# Side-chain replacements in a minibinder against a Kribbella recombinase family protein

The starting design was an 83-residue minibinder that lay against its target, a recombinase family protein from Kribbella, mainly through its third helix.

Target sequence: MENNERITLAVGTRAVCGYLRKAFLMTSSEVDELRRSILDCAASQELTVDAIYEEELDRASDQLVECIGALIGADQPVLIIPSLLHFAGFGNPLEVRRDFQTQGIHVLVAQDSRPRS

Starting binder: QIFFFENFEEFALKLFKDLGGLYEEIEYALKRAKSEKLRRLYENLRRLLRKIEKYYKKGNPEAARLYAILYYRVLAKLLEEQN

The two are predicted to dock like this:
């Protein structure tokens, strides 16, 4: 059926969001580098980022909750973070990533996608 | 679903009033699961419930809130599987 094919090709079921936490005393230039790392990671995977959620406080999770809300309705949700340090407030960052992926939320870590010298 | 987490203290109180009962329901469902998919969902539900309890008791409500969101997503998947 052409409708099923058309729906799949439109990729209306994919959501791509970024998440980052601003640390104490982080400059606007440092935040810009984090935003760019998310966008570069998405581009390397031929993905377009729908929104970047930026947490202002170390222990708050309001932006992560909004980010998850934007991802939950999609068939192929993708979450991009600059590094695993951005999960540090939620327990063990490796376990957090695993637990997202167990839910079907694909987690990309921008630091890991960059070539090493 | 995501909006019922705006007052996590109230959510936690409701959850922990019958925590033993929730674990018992999950264990009963695991004994009767007839598919690998259902079994994996219930195992995931149990693991997530343990993490909610762990982080709430450790005084890390942000982690507990995160795992509660994931827990309710697994519940939604279980409801879909039973259709």
């Amino acid at each position: 059926m052409e409708n099923n094919e058309r729906i799949t090709l439109a990729v209306g079921t994919r959501a791509v969001c970024g998440y980052l936490r601003k640390a104490f005393l982080m400059t606007s230039s440092e935040v810009d580098e984090l935003r760019r790392s998310i966008l570069d990671c998405a581009a390397s995977q031929e993905l377009t980022v729908d929104a970047i959620y930026e947490e202002e406080l170390d222990r708050a999770s309001d932006q992560l909750v909004e980010c998850i809300g934007a991802l939950i309705g999609a068939d192929q949700p993708v979450l991009i973070i600059p590094s695993l340090l951005h999960f540090a407030g939620f327990g063990n960052p490796l376990e957090v990533r695993r637990d997202f992926q167990t839910q079907g939320i694909h987690v990309l870590v921008a630091q890991d996608s960059r070539p090493r010298s | 679903q995501i909006f019922f987490f705006e007052n996590f203290e109230e959510f936690a109180l409701k959850l922990f009033k019958d925590l033993g009962g929730l674990y018992e329901e999950i264990e009963y469902a695991l004994k009767r699961a007839k598919s690998e998919k259902l079994r994996r969902l219930y195992e995931n539900l149990r693991r997530l419930l343990r993490k909610i309890e762990k982080y709430y008791k450790k005084g890390n409500p942000e982690a507990a809130r995160l795992y509660a969101i994931l827990y309710y997503r697994v519940l939604a998947k279980l409801l879909e599987e039973q259709n």

The binder's Ala63, Leu66, Ile69 and Leu70 covered a hydrophobic patch that included the target's Leu64, Val65, Phe90 and Phe100. From the second helix, Arg47 and Lys51 formed salt bridges with the target's Asp99, and Lys51 also reached Glu95. All structures and outcomes here were computed rather than measured, and may be mistaken. Each design was made from, and compared with, the best so far, called the baseline.

## L66N/L70M

The binder's Leu66 touched the target's Leu64, Phe90 and Phe100, while Leu70 met Asp99, Phe100 and Gln103. The design ranked far lower, with no reliable pose. Burying a polar asparagine was probably costly, though the methionine may have contributed.

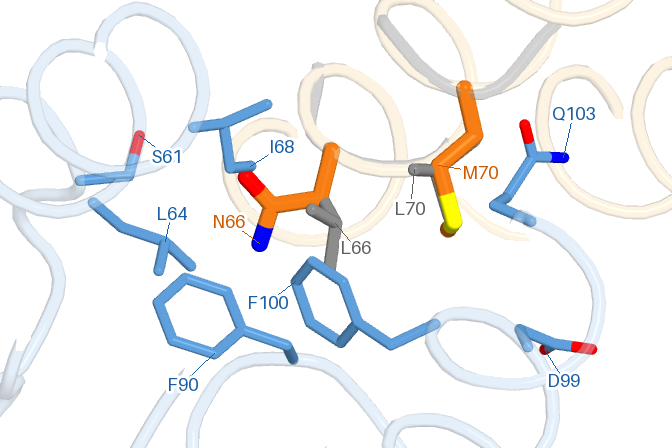
L66N/L70M overlaid on the earlier pose near target Leu64, Phe90 and Phe100, with old side chains gray, new ones orange and target residues blue. Throughout, dashed lines are the polar contacts of just the one model drawn; the text follows the consensus of the predictions, so the two can differ.

## E62Q/K77F

The binder's Glu62 hydrogen-bonded to the target's Ser61, and Lys77 to the backbone of target Gln103. The pair was predicted to impair binding, and the binder's placement became uncertain. Phenylalanine cannot make lysine's hydrogen bond, but its effect could not be separated from the lost charge at 62.

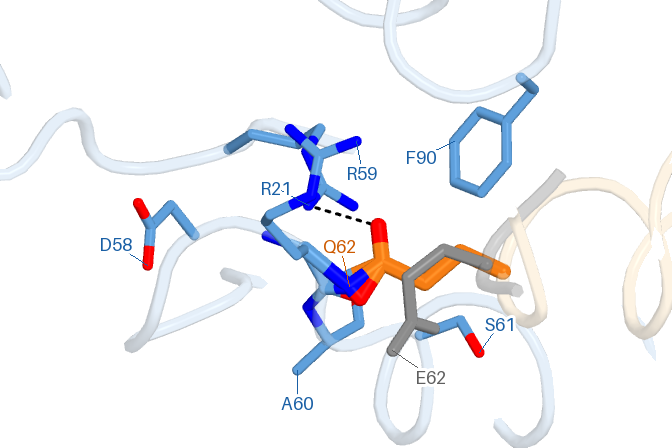
E62Q beside target Arg59, Ser61 and Phe90.

## F8Y

Phe8, in the binder's first helix, had no consistent target contact. Adding a hydroxyl was expected to hurt. No dependable pose emerged, and the contacts offered no explanation.

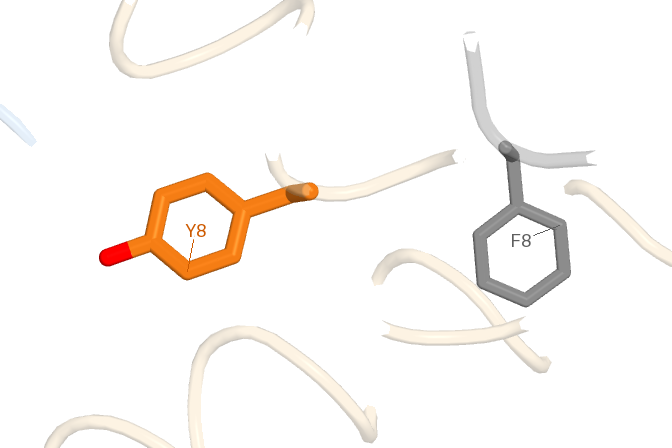
F8Y overlaid on the earlier pose, with no target residue near enough to draw.

## L48E

The binder's Leu48 only grazed the target's Gln103. Glutamate brought a predicted loss and left the pose unresolved. A charge here may have disturbed the binder's own helix packing.

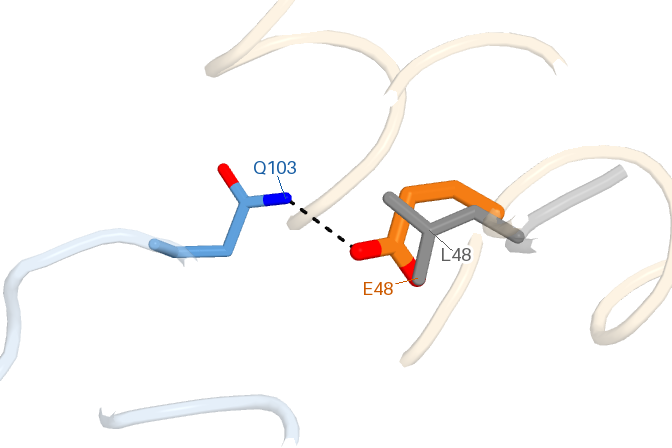
L48E near target Gln103.

## A63L

The binder's Ala63 rested against the target's Phe90. Leucine was predicted to destabilize the complex severely. The binder had no clear placement, suggesting too little room beside the ring for a bulky side chain.

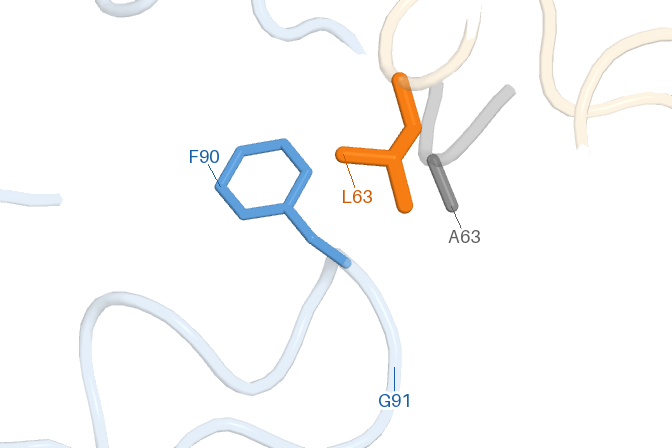
A63L next to target Phe90 and Gly91.

## R47L

The binder's Arg47 paired with the target's Asp99 but also lay near the like-charged Arg98. This design ranked lower and gave no trustworthy pose. Losing the salt bridge probably outweighed any relief from repulsion.

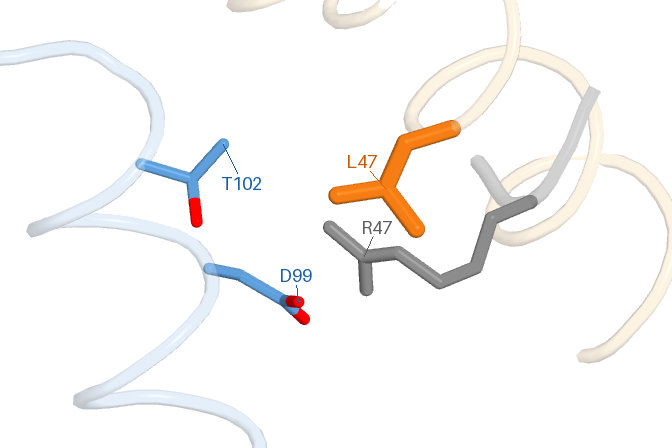
R47L near target Asp99 and Thr102.

## N44T

The binder's Asn44 brushed the target's Thr102 and Gln103. Threonine produced a large predicted loss, without a settled pose. Such light contacts did not explain it, though a beta-branched residue may have suited the helix poorly.

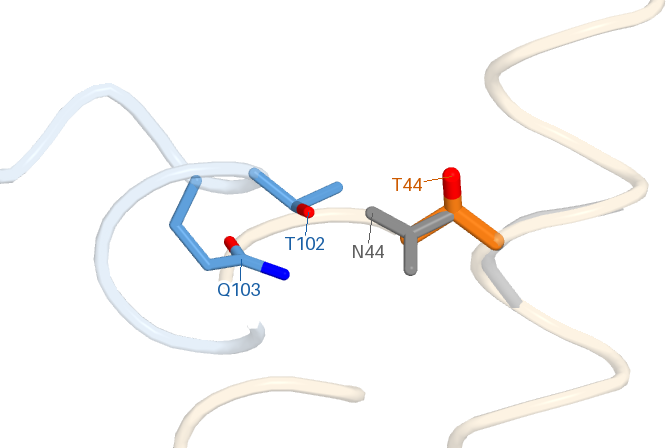
N44T overlaid on the earlier pose by target Thr102 and Gln103.

## I69L

The binder's Ile69 lay against the target's Val65. Leucine was predicted to improve binding and entered the baseline.

Leu69 kept Val65 and added Ile68 and Gly69 on the same target helix, perhaps because leucine branches farther from the backbone. As the pose shifted, the binder's Phe5 reached target Leu9, Leu66 reached Ile68, and Arg73 hydrogen-bonded to the Ala74 backbone. Binder Tyr55 lost its contact with target Gly91, and Glu62 its bond to the Ser61 backbone.

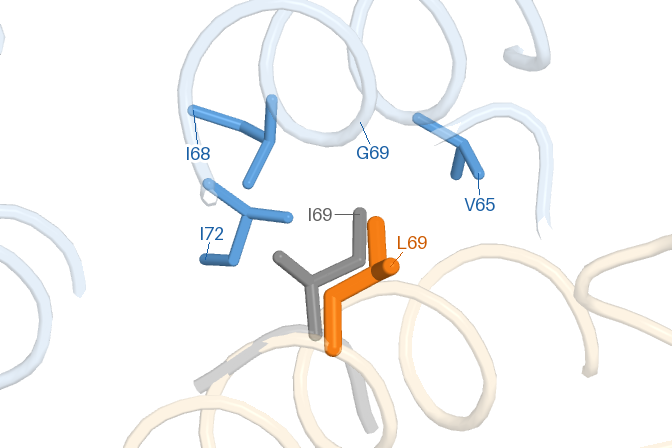
I69L by target Val65, Ile68, Gly69 and Ile72, with the old binder overlaid on the new pose.

## F5P

The binder's Phe5 now sat in a short strand against the target's Ile7 and Leu9. With proline, the design ranked far lower. Position 5 lost consistent contact, and the shifted pose drew binder Leu66 from target Ile68 and Leu69 from Gly69. Proline lacks both the aromatic ring and a backbone NH, so it probably suited this strand badly.

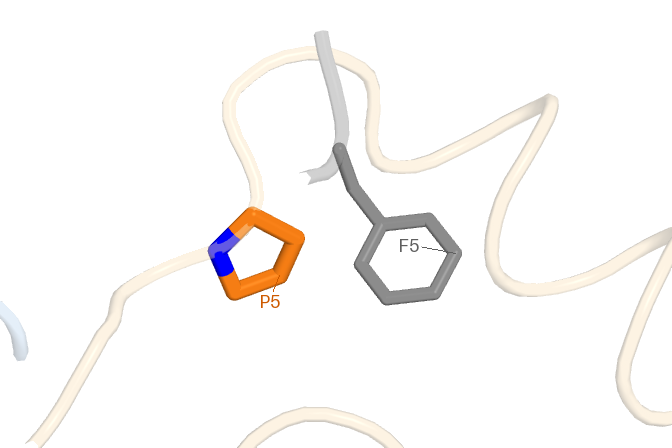
F5P with the old binder overlaid on the new pose and no target residue near enough to draw.

## E6K/R47Y

The binder's Glu6 skimmed the target's Thr8 and Leu9, and Arg47 retained its salt bridge to Asp99. Together the replacements were expected to hurt. Lys6 made no lasting contact, Tyr47 hydrogen-bonded to Asp99, and the pose moved, separating binder Phe5 from target Leu9. As with R47L, losing the positive charge at 47 may have mattered, although E6K could share responsibility.

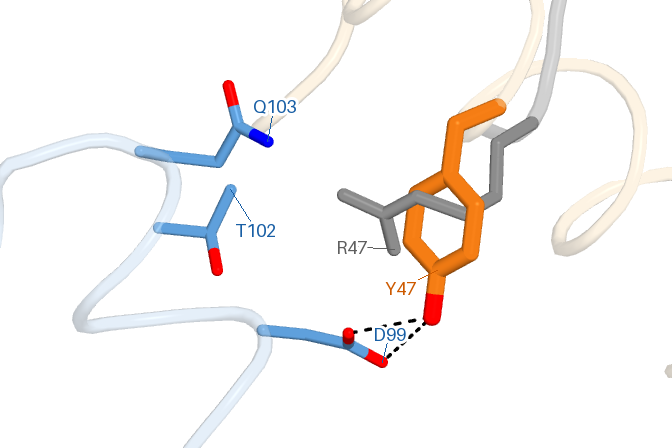
R47Y beside target Asp99, Thr102 and Gln103.

## Y55F/V74A

The binder's Tyr55 lightly touched the target's Phe90 and Gly91, and Val74 was only just in contact with Gln103. The pair gave a predicted gain and was carried forward.

Phe55 settled against Phe90, while Ala74 remained marginal. The binder's Asn44 gained a hydrogen bond to target Gln103, Leu66 met Val65, and Arg73 met Ile105, although Lys77 lost its bond to Gln103. Removing the hydroxyl may have eased contact between the rings, but neither replacement was tested alone.

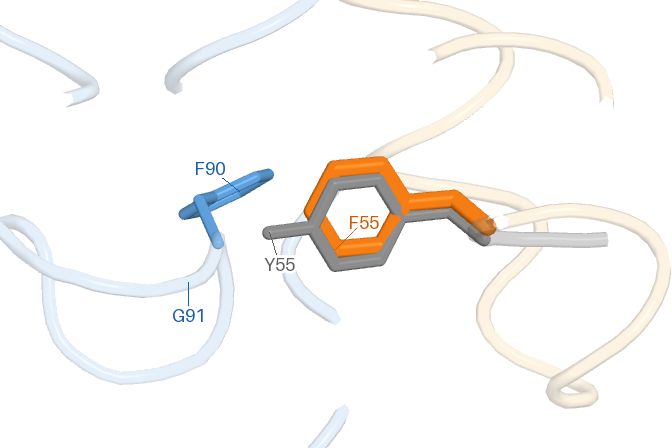
Y55F near target Phe90 and Gly91.

## K51L/L70V

The binder's Lys51 bridged the target's Glu95 and Asp99, and Leu70 lay against Asp99, Phe100 and Gln103. The combination was predicted to impair binding greatly, and no convincing pose remained. Leucine removed the charge facing the acidic pair and valine shortened a central hydrophobic side chain; either could have been responsible.

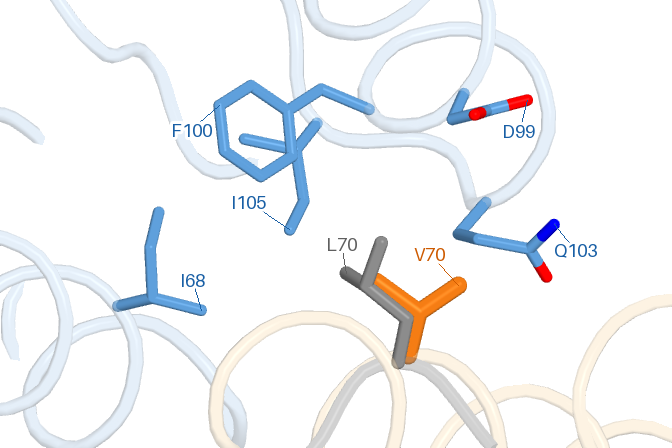
L70V overlaid on the earlier pose near target Asp99, Phe100 and Gln103.

## L66I

The binder's Leu66 by now touched the target's Leu64, Val65, Ile68, Phe90 and Phe100. Isoleucine was predicted to stabilize the complex, and this design became the baseline.

Ile66 kept all those partners except Ile68. In the shifted pose, binder Phe3 formed backbone hydrogen bonds with target Arg6 and Thr8, and Phe8 met Leu9. Binder Leu69 left target Val65, Leu70 left Asp99, and Arg73 left Ile105. Unlike asparagine, isoleucine kept the site hydrophobic, and its shape may have let the binder's strand pair better with the target's.

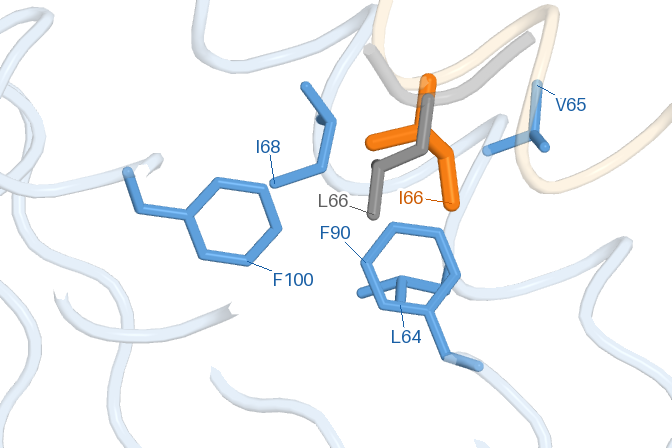
L66I among target Leu64, Val65, Ile68, Phe90 and Phe100.

## E62A/A63S

The binder's Glu62 touched the target's Ser61 but lay near the like-charged Asp62, while Ala63 still met Phe90. The design ranked lower. Both new residues kept those contacts with Ser61 and Phe90, yet the pose shifted and binder Phe3 lost its backbone bonds. Serine may have been too polar beside Phe90, or glutamate useful despite the repulsion.

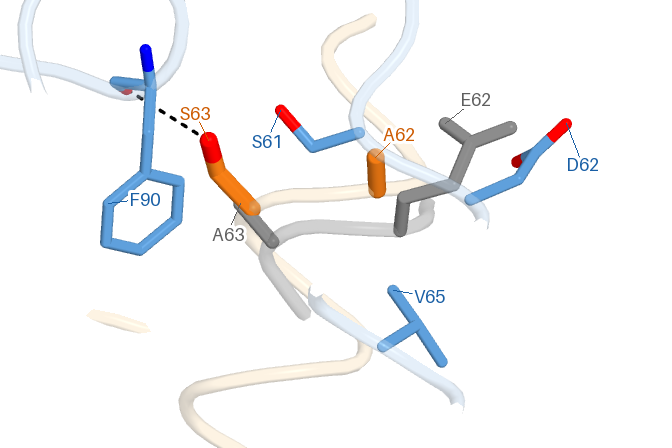
E62A/A63S by target Ser61, Asp62 and Phe90.

## E6D/L22I

The binder's Glu6 grazed the target's Ala10, and Leu22 had no regular target contact. These replacements were expected to hurt. Neither new residue held a contact, and the pose moved, costing binder Phe3 its backbone bonds and Phe4 its contact with target Thr8. An indirect effect on the neighboring strand or the binder's fold seemed plausible.

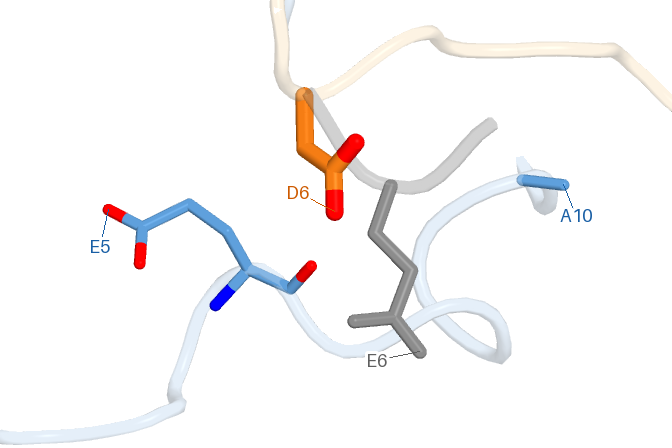
E6D near target Glu5 and Ala10.

## L69A/L79E

The binder's Leu69 covered the target's Ile68, Gly69 and Ile72, whereas Leu79 lay outside the interface. The result was a predicted loss. Ala69 only skimmed the isoleucines, and Glu79 stayed out of contact. The binder's Phe5 and Tyr72 lost hydrogen bonds to the backbone of target Ala10 and Leu9, respectively. Alanine probably underfilled the site, though L79E may also have contributed.

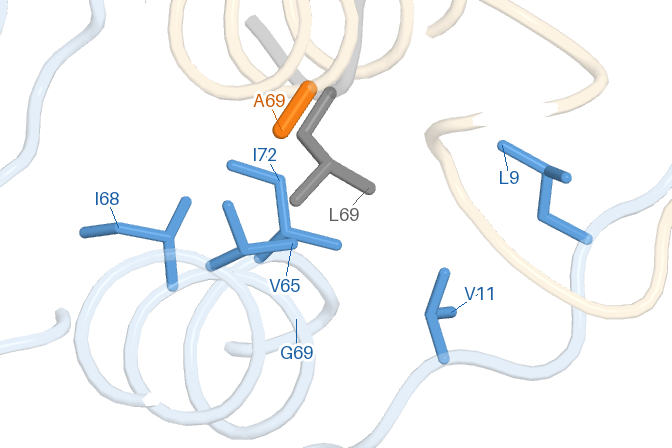
L69A near target Ile68, Gly69 and Ile72.

## What the predictions favor

The best design carried Y55F/L66I/I69L/V74A. It ranked far higher than the start, with a confidently modelled interface.

Final binder: QIFFFENFEEFALKLFKDLGGLYEEIEYALKRAKSEKLRRLYENLRRLLRKIEKFYKKGNPEAARIYALLYYRALAKLLEEQN

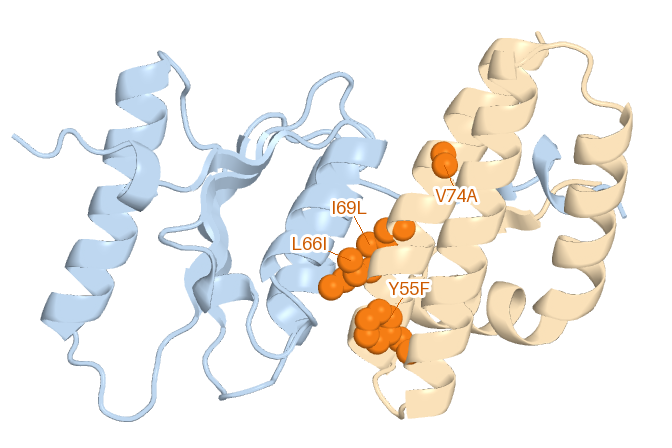
The final complex, with the target pale blue, the binder pale orange and the side chains changed from the start as orange spheres.

The predictions favored a hydrophobic third helix with closely fitted shapes: isoleucine at binder position 66 against target Leu64, Val65, Phe90 and Phe100, leucine at 69 against Ile68, Gly69 and Ile72, and a small alanine at 63 beside Phe90. Leu70 also appeared worth keeping, though it was only replaced in pairs, and the benefit of Phe55 could not be separated from that of Ala74.

They also favored a binder strand at positions 3 to 5, backbone-bonded to target Arg6, Thr8 and Ala10, with Phe5, Phe8, Phe11 and Tyr72 around target Leu9. At the polar rim, binder Lys51 paired with target Glu95 and Asp99, Tyr67 bonded to Asp99, Asn44 to Gln103, and Arg73 to the backbone of Ile72, Ala74, Asp75 and Gln103.

The predictions argued most strongly against bulk at binder position 63, proline at 5 and threonine at 44. They also disfavored leucine at 47, glutamate at 48 and tyrosine at 8. On paired evidence only, they discouraged a polar residue at 66, a small one at 69 and removal of the charge at 51 or 62.